# Side-chain swaps in a nanobody designed against FlgD

The site on the basal-body rod modification protein FlgD, from an Alphaproteobacteria bacterium, mixes nonpolar, polar and charged side chains. Covering nonpolar surface is generally favorable, but stripping water from charged groups is costly unless they find new partners, so a binder has to balance the two. All structures and outcomes described here are computed predictions, and none has been measured.

Target sequence: MEITPSTPSLANSAATGAAKTLAQDFDTFLTLLTSQLQNQDPLEPMDSSEFTNQLVQFSSVEQAIQTNKNFETLIALTSANTTSAALDYLGRQVTYAGAESNLQGAGIDWSYDLDPDAVASSIAVKDATGKVVFAADGPEDGGTHQFAWNGKDNAGTDLPDGVYSLSVSAIDKAQNPVSADIFSTGTVTGVDVTATNPVLSIGGITQPLVSIREINQDS

Starting nanobody: QVQLVETGGGLVQAGGSLRLSCAASGRTFRNWIMAWFRQAPGTEREFVALISDLGIPAYADSVKGRFVISRDNDKNMAYLQMNSLKSEDTAIYYCGALRPVYANDDYDPDKYAYWGQGTQVTVSS

Numbering is sequential along each chain and follows no antibody scheme. Swaps always refer to the binder, whose variable loops are CDR1, CDR2 and CDR3. Each variant is made from, and compared with, the best design so far.

## 1. P100L + Y107F

The CDR3 pair P100L + Y107F is predicted to be very helpful. The starting design has no reliable placement on FlgD, whereas binder L100 now rests against target D181, F183 and R213. Binder F107 makes no lasting contact. Leucine's nonpolar reach and freer backbone offer a plausible explanation, although neither swap is tested alone. Both are carried forward.

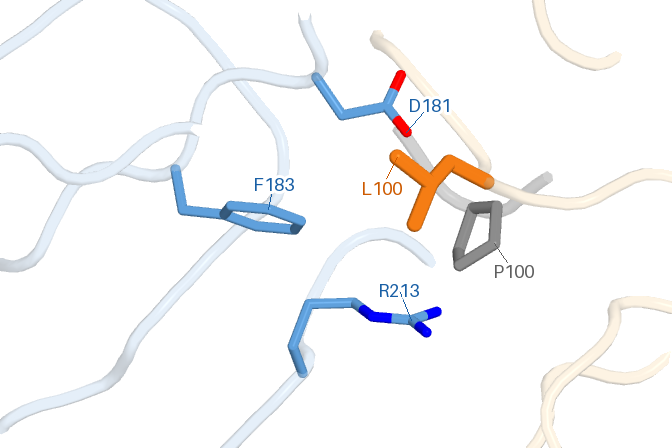
P100L beside target D181, F183 and R213, with the old side chain gray, the new one orange and target residues blue. These views use one predicted model apiece and draw its polar contacts as dashes; the description keeps to bonds found in a majority of the models.

## 2. Y59S + L100H

Y59S + L100H is predicted to be harmful and is not kept. Binder position 59, in CDR2, retains its backbone hydrogen bond to target N197. Binder H100 still meets target D181 and F183 and now hydrogen-bonds to R213. Elsewhere, binder Y102 gains a hydrogen bond to the backbone of target I182, while binder Q81 leaves target F71. The added hydrogen bonds may not repay the cost of burying a more polar side chain.

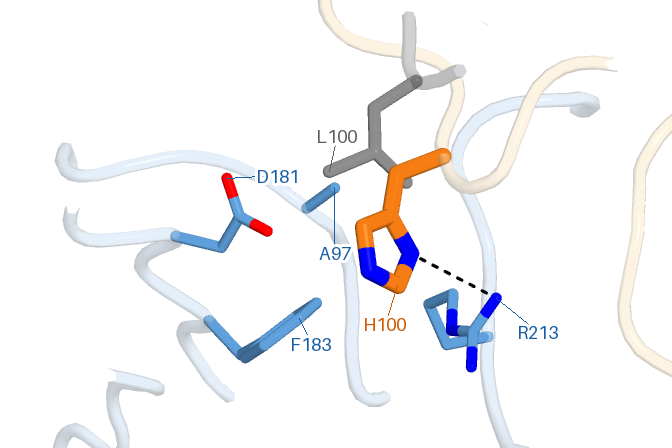
L100H with target A97, D181, F183 and R213.

## 3. L100R + D106E

The prediction for L100R + D106E is strongly harmful, and the binder loses its defined placement. Arginine would put a positive charge where leucine lay against target R213, so repulsion is a possible cause. Binder D106 only grazed target V210, but its lengthening may also contribute.

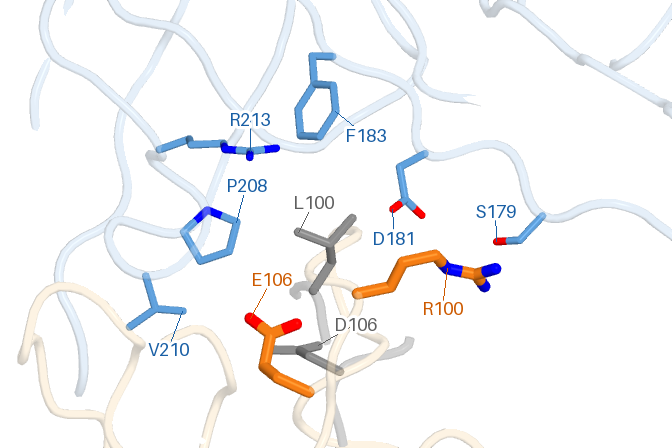
L100R + D106E with target D181, F183, P208, V210 and R213.

## 4. D53S + L100P + F107Y

Together, D53S + L100P + F107Y are predicted to be very harmful. The variant restores the starting CDR3 and removes the carboxylate through which binder D53, in CDR2, formed a salt bridge with target R213. Like the starting design, it cannot be placed with confidence, so it says little about the value of that bridge.

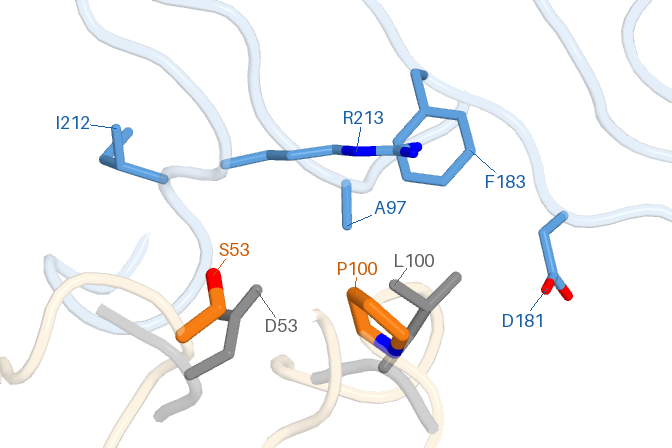
L100P + D53S near target A97, D181, F183, I212 and R213.

## 5. N31S + P57L + Y102F

N31S + P57L + Y102F is predicted to be highly harmful, leaving no dependable pose. Binder Y102 lay against target A97 and G98 and hydrogen-bonded to D181, a bond that may need the hydroxyl phenylalanine lacks. Binder N31 in CDR1 and P57 in CDR2 made only glancing contacts, though replacing a proline could also alter loop shape.

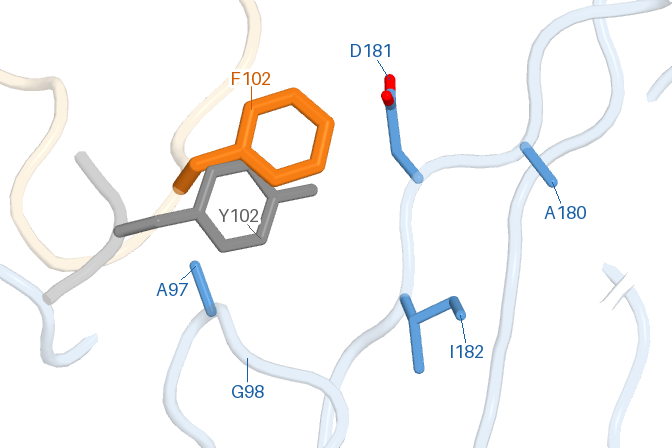
Y102F among target A97, G98, A180, D181 and I182.

## 6. L100G + A103I

A large harmful effect is predicted for L100G + A103I, and no clear binding position emerges. Glycine removes the side chain that covered target D181, F183 and R213. Isoleucine adds bulk where binder A103 brushed target Q207 and P208. Either a cavity or crowding could be responsible.

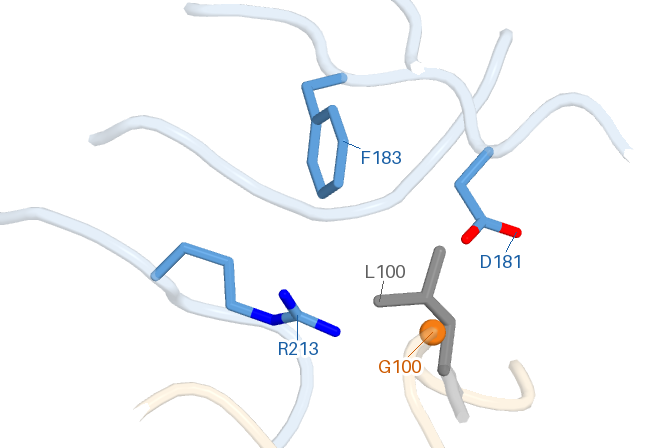
L100G facing target D181, F183 and R213.

## 7. L100I + D106P

L100I + D106P is predicted to be helpful and becomes the best design so far. Binder I100 keeps target F183 and R213 as neighbors and trades D181 for A97. Binder P106 has no persistent contact. Hydrogen bonds appear from binder N31 to target R213 and from binder R99 to the backbone of target A180. Isoleucine may fit differently, or proline may stiffen CDR3, but their effects cannot be separated here.

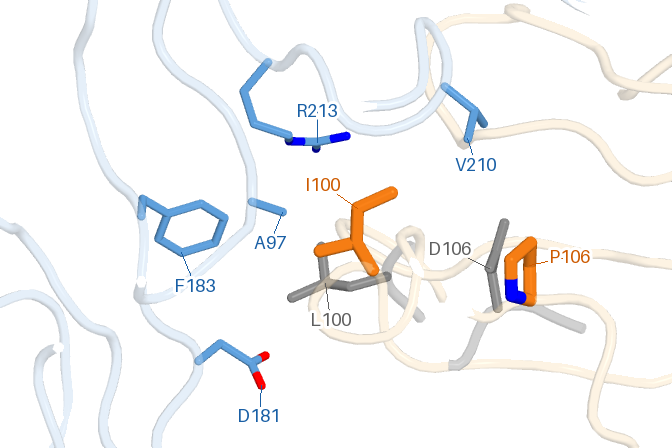
L100I + D106P with target A97, D181, F183, V210 and R213.

## 8. N31I + I56G + F107Y

The combination N31I + I56G + F107Y is predicted to be very harmful, and the pose becomes uncertain. Isoleucine's side chain cannot replace the hydrogen bond from binder N31 to target R213. Glycine removes the nonpolar contact of binder I56, in CDR2, with target L209 and V210. Both losses could matter, while binder F107 had no stable contact to lose.

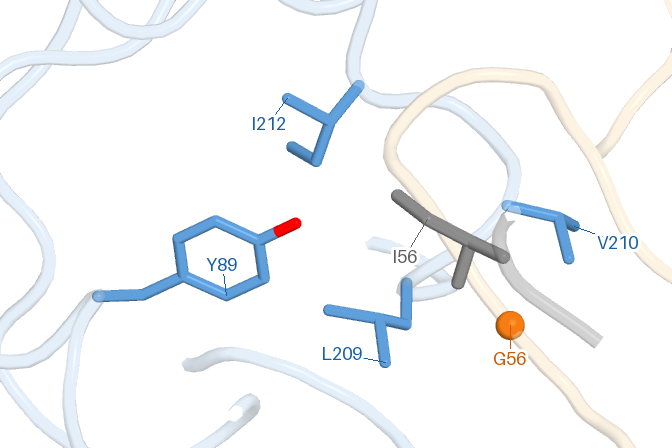
I56G beside target Y89, L209, V210 and I212.

## 9. Y59T + N104Y

Y59T + N104Y is predicted to be strongly harmful. Binder T59 preserves the backbone hydrogen bond to target N197. In CDR3, binder N104 skimmed target Q207 and P208, and tyrosine skims only P208. These small differences do not explain so large a decline.

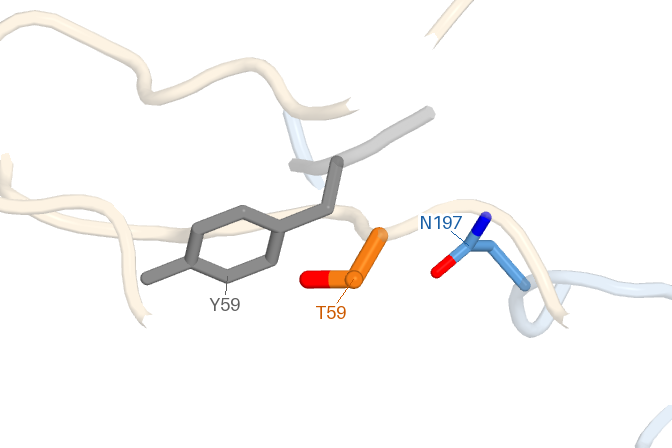
Y59T next to target N197.

## 10. N104E + D110N

For N104E + D110N, the predicted effect is harmful. Binder E104 lightly contacts target P208, and binder position 110 has no regular partner before or after. Binder F107 gains contact with target N197, but binder R99 loses its hydrogen bond to the backbone of target A180. Moving a negative charge along CDR3 may disturb the loop.

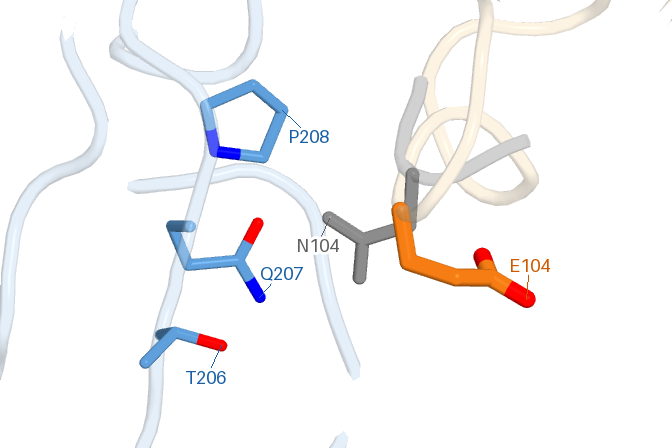
N104E alongside target T206, Q207 and P208.

## 11. N31D + A58I + D105Y

N31D + A58I + D105Y is predicted to be helpful, and all three swaps are carried forward. Binder D31 forms a salt bridge with target R213 in place of a hydrogen bond, despite lying near the like charge of target D113. Binder position 58, in CDR2, moves from target N197 to the nonpolar P198 and V210, which suit isoleucine. Binder Y105, like the aspartate before it, has no steady partner.

The pose also shifts. Binder S52 and L54 settle against target V210 and I212, respectively, and binder A103 replaces Y59 in making a backbone hydrogen bond to target N197. Binder L50 leaves target V210, and binder D53 loses its bridge to target R213. The gain may reflect this whole rearrangement.

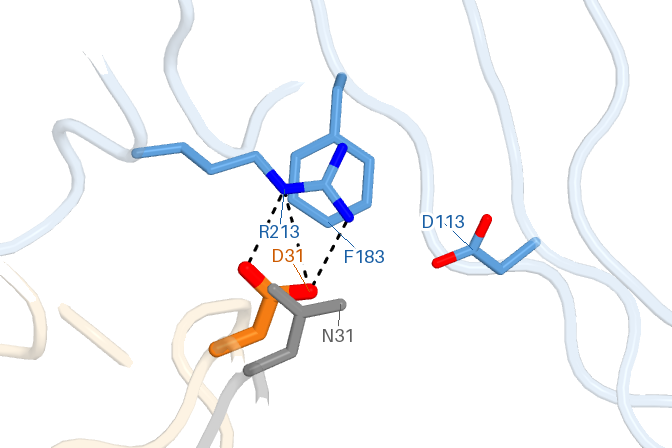
N31D with target D113, F183 and R213.

## 12. R27L + I33L + L54Q

The swaps R27L + I33L + L54Q are predicted to be harmful. In CDR1, binder position 27 loses a faint contact with target D115, while position 33 stays against target V210. Binder Q54 exchanges leucine's packing against target I212 and R213 for a hydrogen bond to the R213 backbone.

The pose shifts, restoring the earlier contacts of binder L50, D53 and Y59. Meanwhile, binder D31 loses its salt bridge, and binder I58 and I100 part from target P198 and A97, respectively. This partial return to the older arrangement may account for the decline.

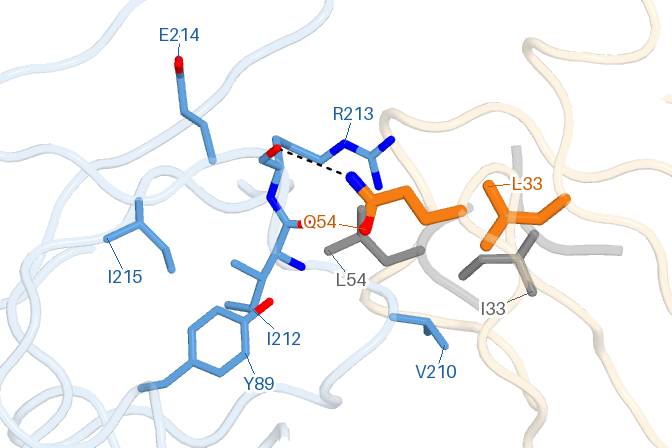
L54Q + I33L near target Y89, V210, I212, R213 and E214.

## 13. D53P + I100L

D53P + I100L is predicted to be harmless but brings no clear gain, so the best design so far stands. Binder D53 no longer had a consistent contact, and proline just reaches target V210 and I212. Binder L100 keeps isoleucine's contacts with target F183, S211 and R213, losing A97. Either aliphatic side chain appears acceptable here.

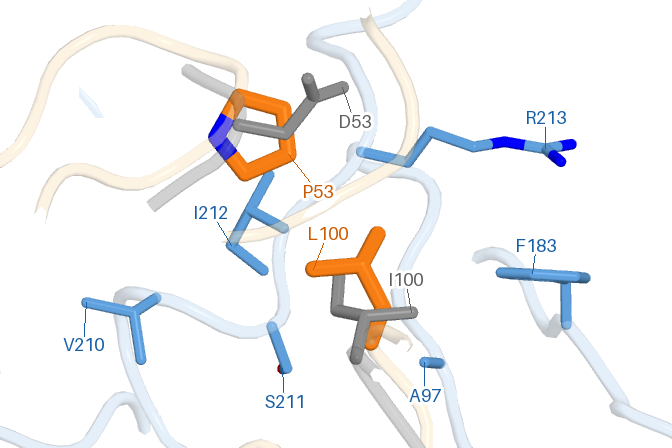
I100L + D53P with target A97, F183, V210, S211, I212 and R213.

## 14. P57A + I100L + N104G

P57A + I100L + N104G is predicted to be very harmful, with no reliable placement. Previously, binder P57 rested on target T82 and binder N104 on target P208. Since I100L is tolerated in variant 13, suspicion falls on the other two swaps, each of which removes contact surface and loosens the backbone.

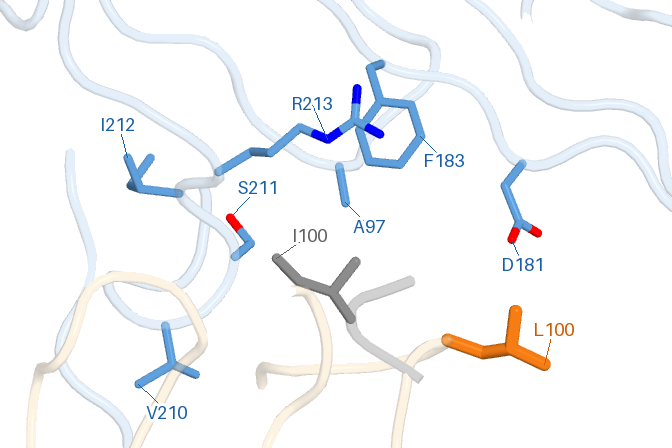
I100L, with the variant laid onto the earlier design's pose, near target A97, F183, S211 and R213.

## 15. I100L + N104G

The pair I100L + N104G is also predicted to be very harmful. The pose is again undefined even with binder P57 intact, so the loss does not require P57A. Removing the contact between binder N104 and target P208 is a likelier cause than the conservative swap at position 100.

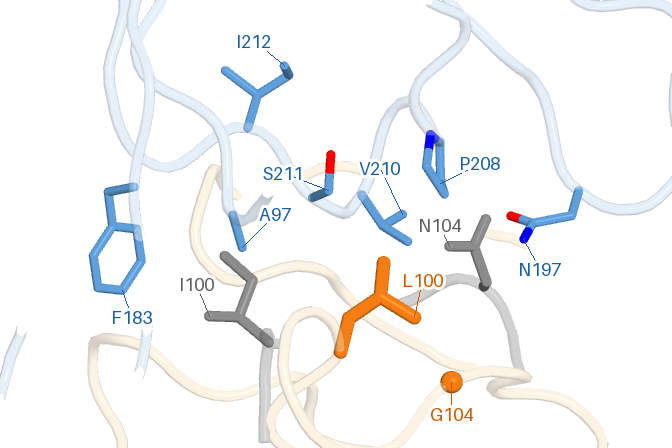
I100L + N104G, laid onto the earlier design's pose, near target A97, F183, N197 and P208.

## 16. P57A + N104G

With P57A + N104G, the prediction is strongly harmful. Keeping binder I100 does not rescue the pose. N104G is common to variants 14 through 16 and is the probable cause, though it is never tested alone. Glycine may both give up contact with target P208 and make CDR3 too flexible. Variants with tyrosine or glutamate here also fare worse, suggesting that asparagine's particular size and polarity matter.

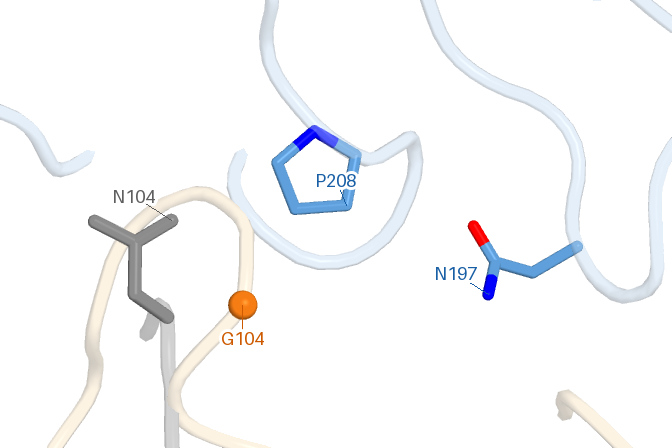
N104G beside target N197 and P208.

## The resulting design

Variant 11 is the best overall, with a confidently modelled interface and a large predicted improvement over the start. It carries N31D + A58I + P100I + D105Y + D106P + Y107F.

Final sequence: QVQLVETGGGLVQAGGSLRLSCAASGRTFRDWIMAWFRQAPGTEREFVALISDLGIPIYADSVKGRFVISRDNDKNMAYLQMNSLKSEDTAIYYCGALRIVYANYPFDPDKYAYWGQGTQVTVSS

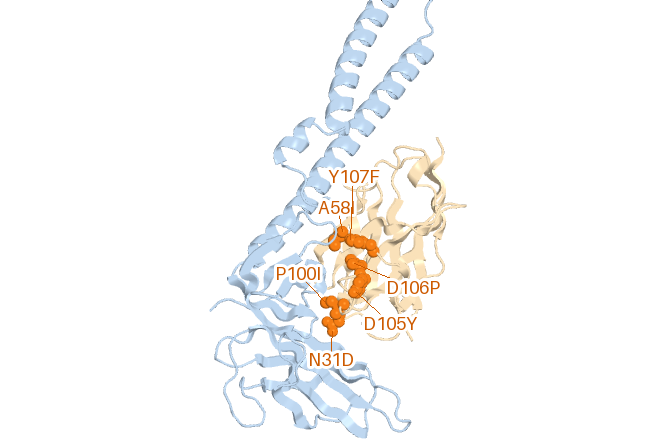
The whole final complex, with the target pale blue, the binder pale orange and side chains that differ from the start as orange spheres.

## What this target wants from a binder

The predictions favor nonpolar contacts flanked by complementary charges. Binder position 100 suits isoleucine or leucine against target F183 and R213. Binder I33, L54, I56 and I58 cover the nonpolar surface formed by target P198, L209, V210 and I212. Acidic binder D31 pairs with target R213, and basic binder R99 with target D181.

In CDR3, the models favor a small A103 and an asparagine at 104 against target P208, with binder P106 and F107 beside target N197. Binder framework residues V68, N83 and S84 also meet target I75, F71 and N68, respectively, but no variant tests them.

Because swaps come in groups, individual preferences remain inferences. The predictions argue against proline, glycine, histidine or arginine at binder position 100, glycine at 56, glutamine at 54, and glycine, tyrosine or glutamate at 104. More generally, they favor keeping well-fitted aliphatic side chains over exchanging them for extra hydrogen bonds.